The target was the polyhydroxyalkanoic acid system protein from Planctomycetia.

Target sequence: MPGFLTAVDHSLGQAEAQARVSTFLDQVQKQYQDMVSSWSGEWEENELNFELIAMNMKVTGVLEVTEDAVLVGGKIPFAMMMFKGRMENTMREELRKLLA

Starting nanobody, numbered sequentially along the chain: QVQLVESGGGLVQTGDSLRLSCAASGRTSSISVMGWFRQAPGKERELVAAIDVEDGRTYYADFAKGRFTISRDNAKNMLYLRMSSLKPEDTAVYYCAALAYEYDGGRRRWHFYWGQGTQVTVSS

A model of the two together, with the target as the first chain:
Amino acid sequence: MPGFLTAVDHSLGQAEAQARVSTFLDQVQKQYQDMVSSWSGEWEENELNFELIAMNMKVTGVLEVTEDAVLVGGKIPFAMMMFKGRMENTMREELRKLLA
Amino acid sequence: QVQLVESGGGLVQTGDSLRLSCAASGRTSSISVMGWFRQAPGKERELVAAIDVEDGRTYYADFAKGRFTISRDNAKNMLYLRMSSLKPEDTAVYYCAALAYEYDGGRRRWHFYWGQGTQVTVSS
């Protein structure tokens, strides 16, 4: 499965950024219900291991919150390769809005 | 579990080439994706390039296409970034990153690993 990596900087500090990310993720399935059929994730300190089902395909990965950035990486199904760039851009834009 | 050490940065002139190296050690068999990020002072950290360890597929940011080449030596656990036609805008600290899928606490989990960075400075 193809891999992906992306990052978004912030100036909130880890605790505030992680709280905002957690709140957003509680709502992600509802906000994107046309694309996202299910989502699950489990925090271990500042790392969230997640699984997302979109368009009947599974994306798995990790989100790490640091004092000055949120980093996301994982694997996507080969069938989603044509959407990889748009997915990364959408994720980066949402995180930028969330962490402003 | 995984350690990453970058090297090869330095001061160069506009138009020069430079090759960055990243040595991976530790539980390197769990590494699934590797890549390079960069951050200039006052700017957002940005992906430069990434490589999938299993299938060798590469991915490049738009500013890197045609100028930068990511590659990996699997036998030596080395990641490279060959940068050509360097511009002052390429001045940044360059970070090696790895994404590993490891057995941790009786289950498989993803983990990020980062190097300390290597400075690249491109003068006019």
């Amino acid at each position: 499965m193809p891999g992906f990596l992306t990052a978004v900087d912030h100036s909130l500090g880890q605790a505030e950024a992680q709280a905002r990310v957690s709140t957003f993720l509680d709502q992600v399935q509802k906000q994107y219900q046309d694309m996202v059929s299910s989502w699950s994730g489990e925090w271990e300190e500042n790392e969230l291991n997640f699984e997302l089902i979109a368009m009947n395909m599974k994306v798995t990965g990790v989100l790490e919150v640091t004092e000055d950035a949120v980093l996301v990486g994982g694997k996507i199904p080969f069938a989603m390769m044509m959407f990889k760039g748009r997915m990364e851009n959408t994720m980066r834009e949402e995180l930028r809005k969330l962490l402003a | 579990q995984v350690q990453l050490v970058e090297s090869g940065g330095g001061l160069v002139q506009t138009g020069d080439s430079l090759r960055l190296s990243c040595a991976a050690s530790g539980r390197t068999s769990s590494i699934s994706v590797m890549g390079w990020f960069r951050q200039a002072p006052g700017k957002e950290r940005e992906l430069v390039a990434a490589i999938d360890v299993e299938d060798g597929r590469t991915y490049y940011a738009d500013f890197a296409k045609g100028r930068f080449t990511i590659s990996r030596d699997n036998a030596k656990n080395m990641l490279y970034l060959r940068m050509s036609s360097l511009k002052p805008e390429d001045t940044a600290v360059y970070y090696c990153a790895a994404l590993a899928y490891e057995y941790d606490g009786g289950r498989r989990r993803w983990h990020f690993y980062w190097g300390q960075g290597t400075q690249v400075t491109v003068s006019s």

All structures and effects on binding described here came from computer prediction, not from experiment.

## Candidate 1: position 57

The first mutation changed arginine 57 to tyrosine in the binder's CDR2, where the arginine had rested against the target's Phe78. The result was a predicted gain. Tyr57 lay against the target's Pro2 and Met81, nonpolar partners that probably suited an aromatic ring better than a flexible, charged chain. This candidate replaced the starting design as the reference.

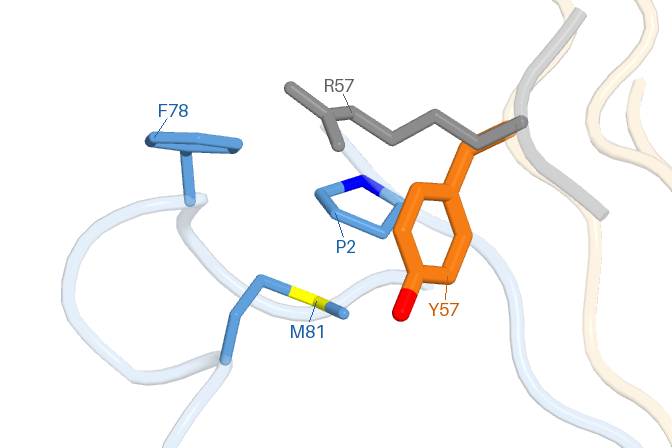
Arginine 57 to tyrosine near the target's Pro2, Phe78 and Met81, with the old side chain in gray, the new one in orange and target residues in blue. Only one of the repeated predictions is pictured each time, with dashes for its possible hydrogen bonds; the text counts only contacts that most of the models share.

## Candidate 2: positions 109 and 111

Two CDR3 mutations were combined, arginine 109 to tyrosine and histidine 111 to arginine. Arg109 had formed salt bridges with the target's Glu42 and Glu44, hydrogen-bonded to the Glu42 backbone and touched Asn49, while His111 had hydrogen-bonded to the target's Glu47. The candidate was predicted to bind far more weakly. Arg111 paired with Glu47, but Tyr109 only grazed Asn49. Losing the charged contacts at 109 was a plausible cause, although the two effects could not be separated.

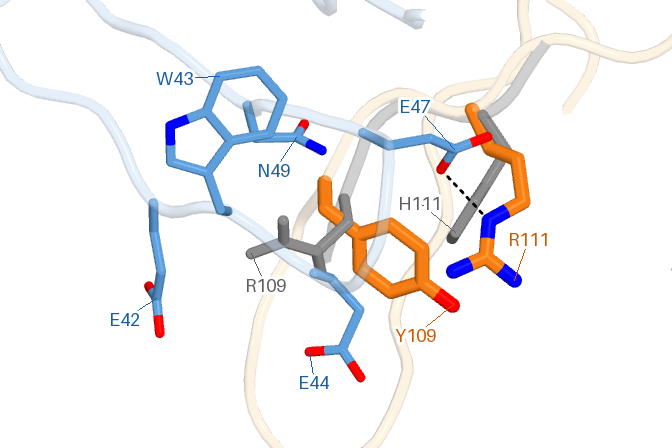
Arginine 109 to tyrosine and histidine 111 to arginine, with the target's Glu42, Glu44, Glu47 and Asn49.

## Candidate 3: position 35

In CDR1, glycine 35 was changed to valine. The glycine had made only marginal contact with the target's Leu5. A large predicted loss followed. Valine reached Leu5 no better, and the binder's Val33 and Phe37 lost contact with the target's Leu5 and Thr6, respectively. A branched side chain may have disturbed its neighbors where there was little spare room.

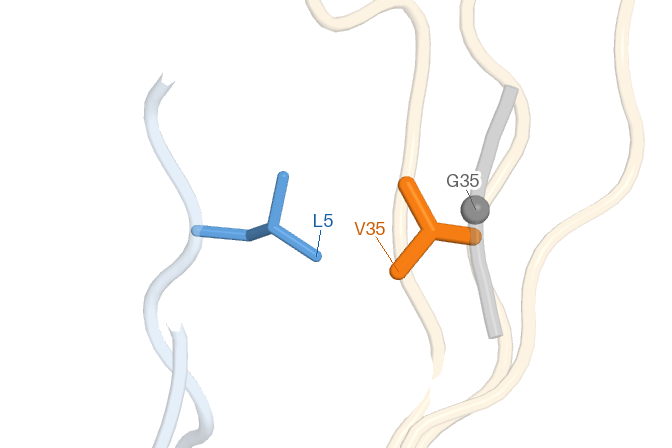
Glycine 35 to valine beside the target's Leu5.

## Candidate 4: positions 52 and 111

This candidate paired aspartate 52 to glutamate with histidine 111 to arginine. Asp52, in CDR2, had made a hydrogen bond to the backbone of the target's Gly3 and a salt bridge with its Lys75; His111 had bonded to the target's Glu47. Together the mutations gave a large predicted loss, and the binder could not be placed reliably. Glutamate kept the charge but may have been too long for the same pair of contacts, though Arg111 could also have been responsible.

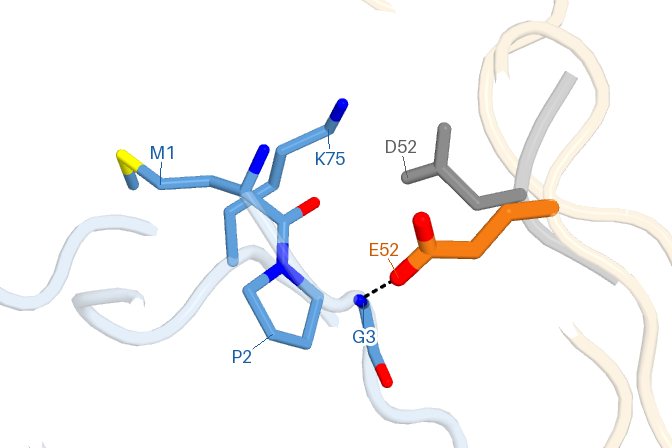
Aspartate 52 to glutamate, with the target's Met1, Pro2, Gly3 and Lys75.

## Candidate 5: position 52

A single mutation, aspartate 52 to tyrosine, replaced the side chain that linked the target's Gly3 and Lys75. The binder was predicted to bind much more weakly, and its position on the target was uncertain. Tyrosine both removed the negative charge and added bulk, so the site probably needed a short acidic residue.

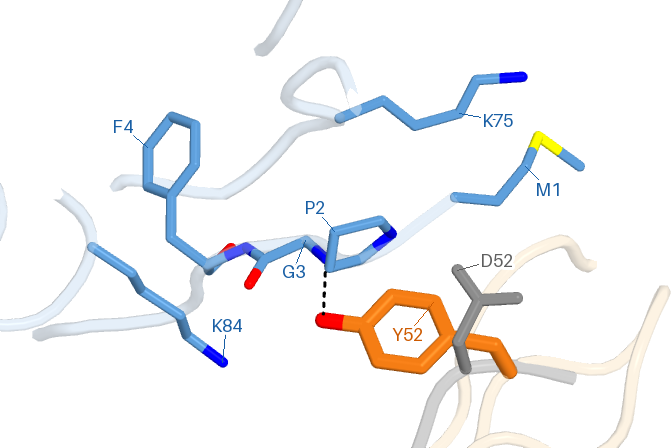
Aspartate 52 to tyrosine among the target's Pro2, Gly3, Phe4, Lys75 and Lys84.

## Candidate 6: position 99

Leucine 99 was mutated to arginine in CDR3, where it had lain over the target's Gly73 and Gly74. This brought a large predicted loss, with no dependable model of the complex. Glycines in a strand leave a flat surface that a nonpolar side chain can cover closely. Arginine probably brought too much length and an unpaired charge to that patch.

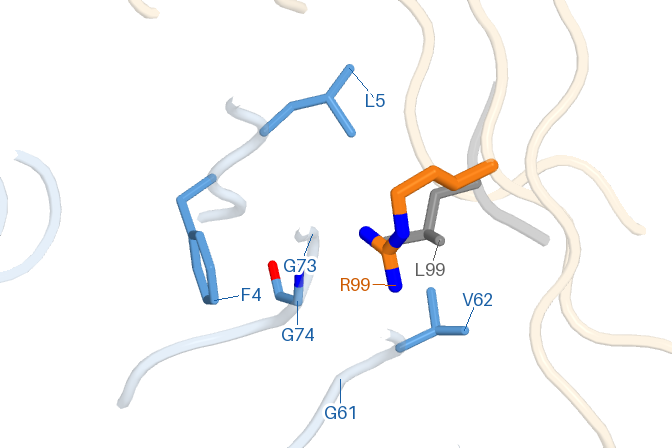
Leucine 99 to arginine near the target's Leu5, Val62, Gly73 and Gly74.

## Candidate 7: position 111

Changing histidine 111 to asparagine altered the binder residue that hydrogen-bonded to the target's Glu47. The candidate was predicted to bind more weakly. Asn111 scarcely reached Glu47, and the binder's Arg109 lost its hydrogen bond to the target's Glu42 backbone. Asparagine can donate hydrogen bonds, but it seemed too short to stand in for histidine here.

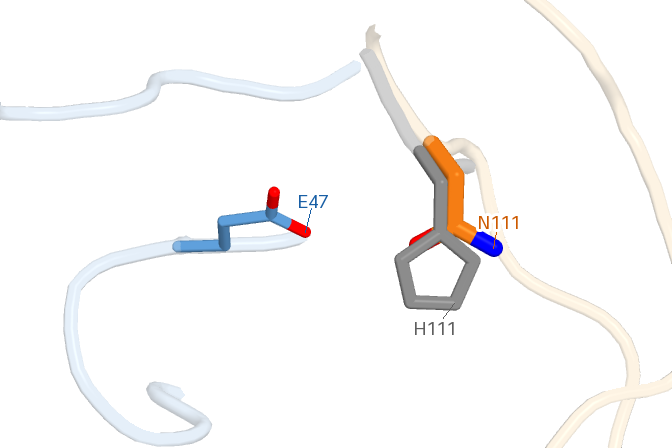
Histidine 111 to asparagine opposite the target's Glu47.

## Candidate 8: position 50

In CDR2, alanine 50 was changed to tyrosine. The alanine had only brushed the target's Leu5. The outcome was a predicted loss, even though Tyr50 touched the target's Gly3, Phe4 and Leu5 and hydrogen-bonded to the Gly3 backbone and to Lys84. These added contacts did not explain the result; the ring may have been too large to fit without strain.

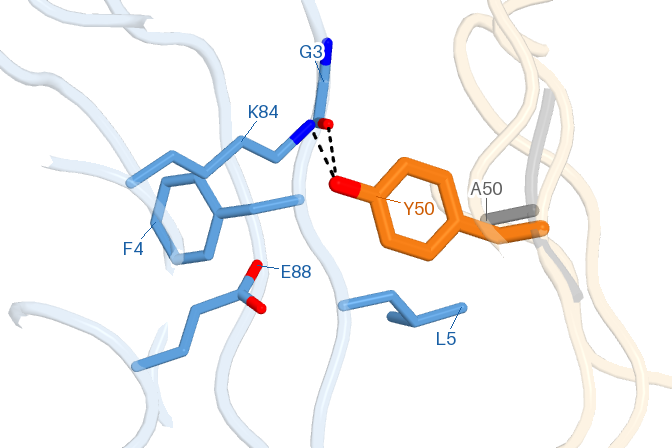
Alanine 50 to tyrosine, with the target's Gly3, Phe4, Leu5 and Lys84.

## Candidate 9: positions 110 and 112

Here CDR3 received tryptophan 110 to alanine and phenylalanine 112 to aspartate. Trp110 had covered the target's Gly61, Val62 and Lys75 and bonded through its backbone to Asn49. Phe112 had sat among the target's Leu5, Val62, Glu64, Leu71 and Val72. The predicted loss was large, and no reliable binding arrangement emerged. Removing both rings probably stripped away much of the nonpolar contact while bringing a negative charge near Glu64, but neither mutation was tested alone.

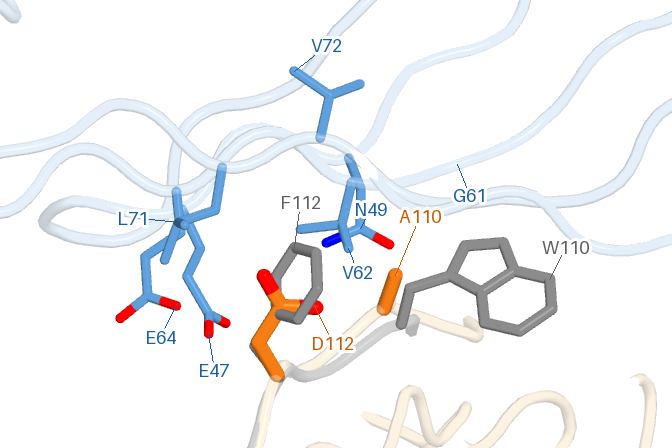
Tryptophan 110 to alanine and phenylalanine 112 to aspartate, overlaid on the earlier design's pose, with the target's Asn49, Val62, Glu64 and Leu71.

## Candidate 10: position 50

The mutation alanine 50 to valine returned to the binder site at the edge of the target's Leu5. This candidate was predicted to bind more tightly and became the reference, retaining Tyr57. Val50 settled against Leu5. In CDR3, Leu99 gained contact with the target's Val62, and the Phe112 backbone bonded to the target's Glu47. Taken with the tyrosine result, this suggested a small cavity that alanine underfilled and an aromatic ring overfilled.

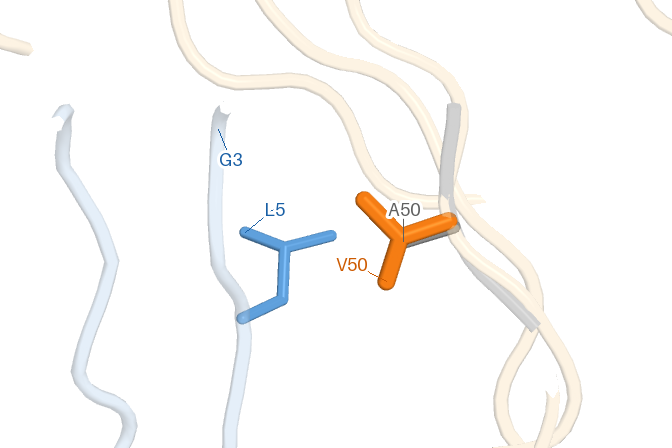
Alanine 50 to valine beside the target's Gly3 and Leu5.

## Candidate 11: positions 99 and 109

Leucine 99 to tryptophan was combined with arginine 109 to histidine. Leu99 had covered the target's Val62, Gly73 and Gly74, and Arg109 had engaged its Glu42, Glu44 and Asn49. Much weaker binding was predicted, and the docking became uncertain. Tryptophan may have crowded the flat patch, and the shorter, mostly neutral histidine was unlikely to preserve the salt bridges. Either could have accounted for the loss.

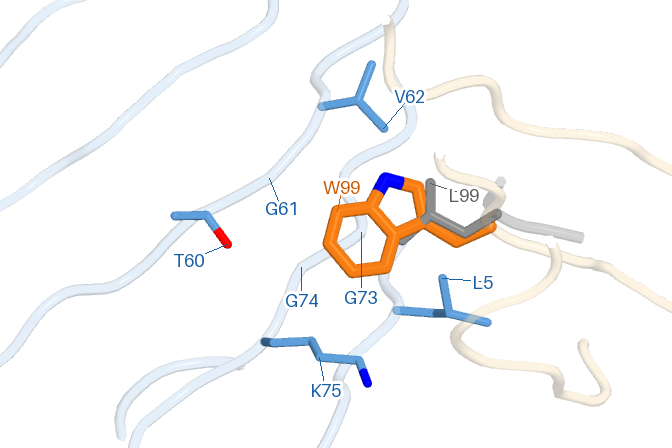
Leucine 99 to tryptophan near the target's Leu5, Val62, Gly73 and Gly74.

## Candidate 12: position 59

Mutating tyrosine 59 to phenylalanine removed a CDR2 hydroxyl group that had hydrogen-bonded to the target's Glu88. Predicted binding was essentially unchanged, and the reference stood. Phe59 made only faint contact with the target's Lys84. The hydrogen bond apparently contributed little, perhaps because water could satisfy the glutamate equally well.

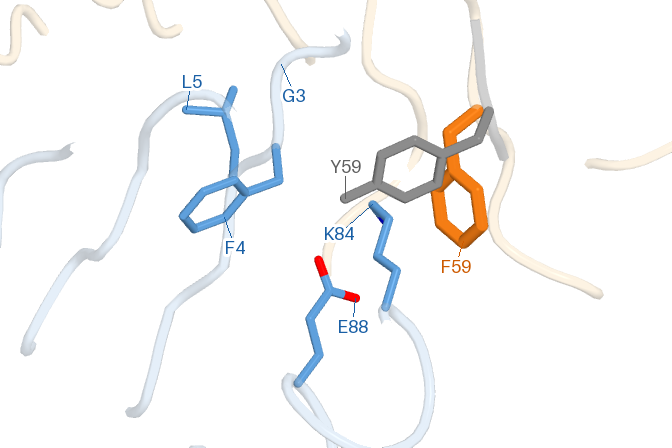
Tyrosine 59 to phenylalanine, with the target's Lys84 and Glu88.

## Candidate 13: position 57

Next, tyrosine 57 was changed to tryptophan, enlarging the binder ring that touched the target's Pro2 and Met81. There was no clear predicted gain or loss, so tyrosine was retained. Trp57 leaned on the target's Phe78 instead, and the binder's Leu99 lost contact with the target's Val62. The larger ring seemed to trade one nonpolar surface for another.

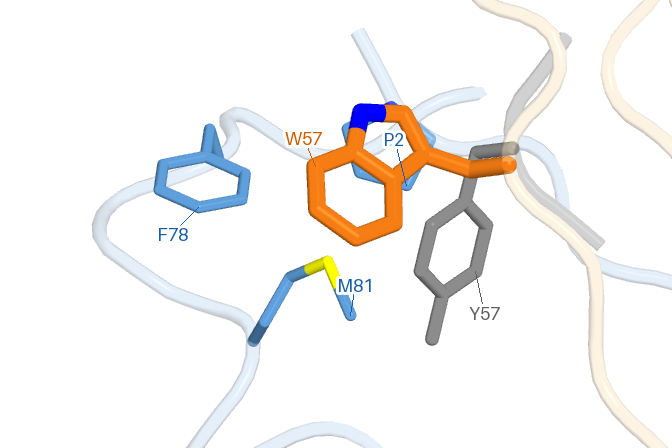
Tyrosine 57 to tryptophan among the target's Pro2, Phe78 and Met81.

## Candidate 14: position 55

In CDR2, aspartate 55 was mutated to glutamine. The aspartate had hydrogen-bonded to the backbone of the target's Met1. The candidate was predicted to bind about as tightly as the reference and was not adopted. Gln55 kept the bond, which suggested that it needed no charge. Nearby changes may have canceled out: the binder's Val50 and Tyr57 gained some contacts, while its Asp52, Glu54 and Tyr57 lost their links to the target's Gly3, Lys75 and Met81, respectively.

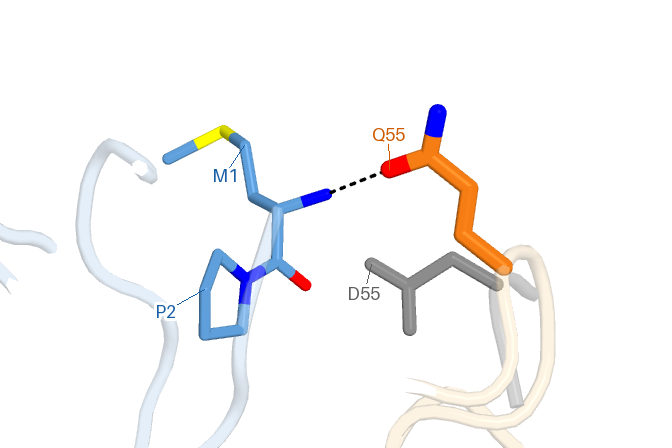
Aspartate 55 to glutamine beside the target's Met1 and Pro2.

## Candidate 15: positions 52 and 54

Two acidic CDR2 residues were replaced, aspartate 52 to glutamine and glutamate 54 to tyrosine. Both had formed salt bridges with the target's Lys75, and Asp52 had also contacted its Pro2 and Gly3. The pair produced a large predicted loss. Gln52 still touched Pro2 and bonded to the target's Met1 and Gly3 backbones, but Tyr54 found no stable partner, and the binder's Val33 lost contact with Lys75. Neutral hydrogen bonds apparently could not make up for both salt bridges.

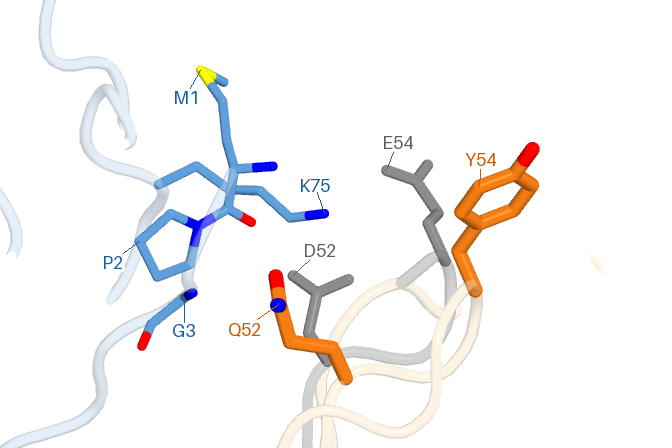
Aspartate 52 to glutamine and glutamate 54 to tyrosine, with the target's Met1, Pro2, Gly3 and Lys75.

## Candidate 16: positions 59 and 110

Tyrosine 59 to aspartate was combined with tryptophan 110 to tyrosine. Tyr59 had bonded to the target's Glu88, while Trp110 had bonded to its Asn49 and Thr60 and covered Gly61, Val62 and Lys75. A predicted gain made this the reference. Asp59 formed a salt bridge with the target's Lys84, despite lying near the like-charged Glu88. Tyr110 kept only the backbone bond to Asn49 and the Val62 contact. The binder's Val50, Asp52 and Tyr57 gained contacts, while Val33 and Leu99 lost some. The new salt bridge may have helped, but neither mutation could be credited alone.

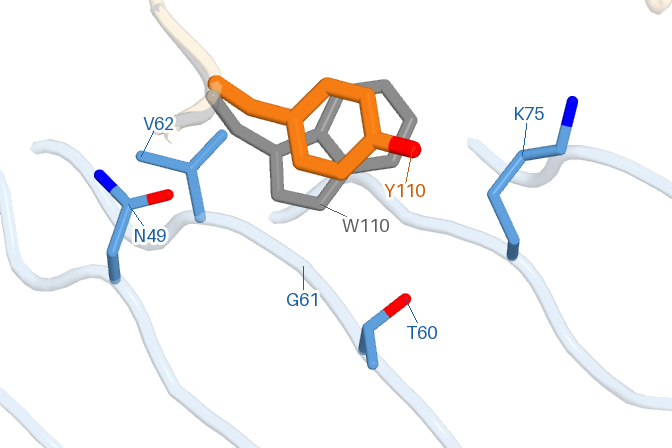
Tryptophan 110 to tyrosine, with the target's Asn49, Thr60, Gly61, Val62 and Lys75.

## The resulting design

Candidate 16 was the best overall, carrying Val50, Tyr57, Asp59 and Tyr110. Its interface was modeled with confidence, and it was predicted to bind far more tightly than the starting nanobody.

Final sequence: QVQLVESGGGLVQTGDSLRLSCAASGRTSSISVMGWFRQAPGKERELVAVIDVEDGYTDYADFAKGRFTISRDNAKNMLYLRMSSLKPEDTAVYYCAALAYEYDGGRRRYHFYWGQGTQVTVSS

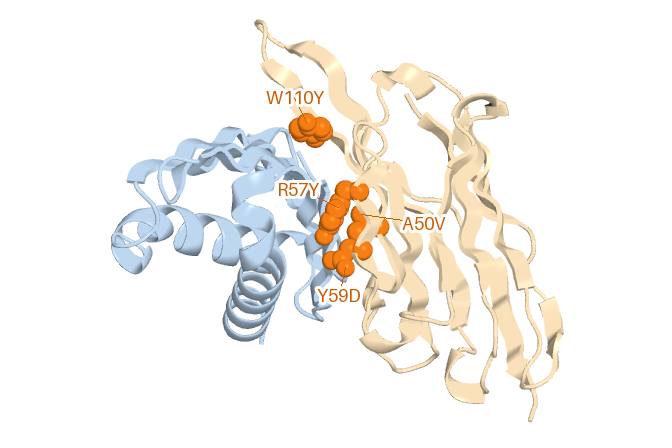
The final complex, with the target in pale blue, the binder in pale orange and the side chains that differ from the start as orange spheres.

## What the predictions favored

The target's strands around Leu5, Val62, Leu71 and Gly73 favored closely fitted nonpolar side chains on the binder: valine at 50, leucine at 99, and rings at 110 and 112. An aromatic residue at 57 suited the patch of Pro2, Phe78 and Met81. The binder's Val33, Phe37 and Trp114 also contacted the strands but were never varied.

Around this core, the predictions favored complementary polar groups. The binder's Asp52 and Glu54 met the target's Lys75, Arg109 met Glu44, and His111 reached Glu47. Asp59 paired with the target's Lys84, though it was tested only alongside Tyr110. Binder positions 55 and 59 tolerated substitution.

The changes to avoid were added bulk at binder position 35, a large ring at 50, arginine at 99, a shorter side chain at 111 and removal of both rings at 110 and 112. Every candidate that replaced Asp52, Leu99 or Arg109, alone or in a pair, gave a large predicted loss.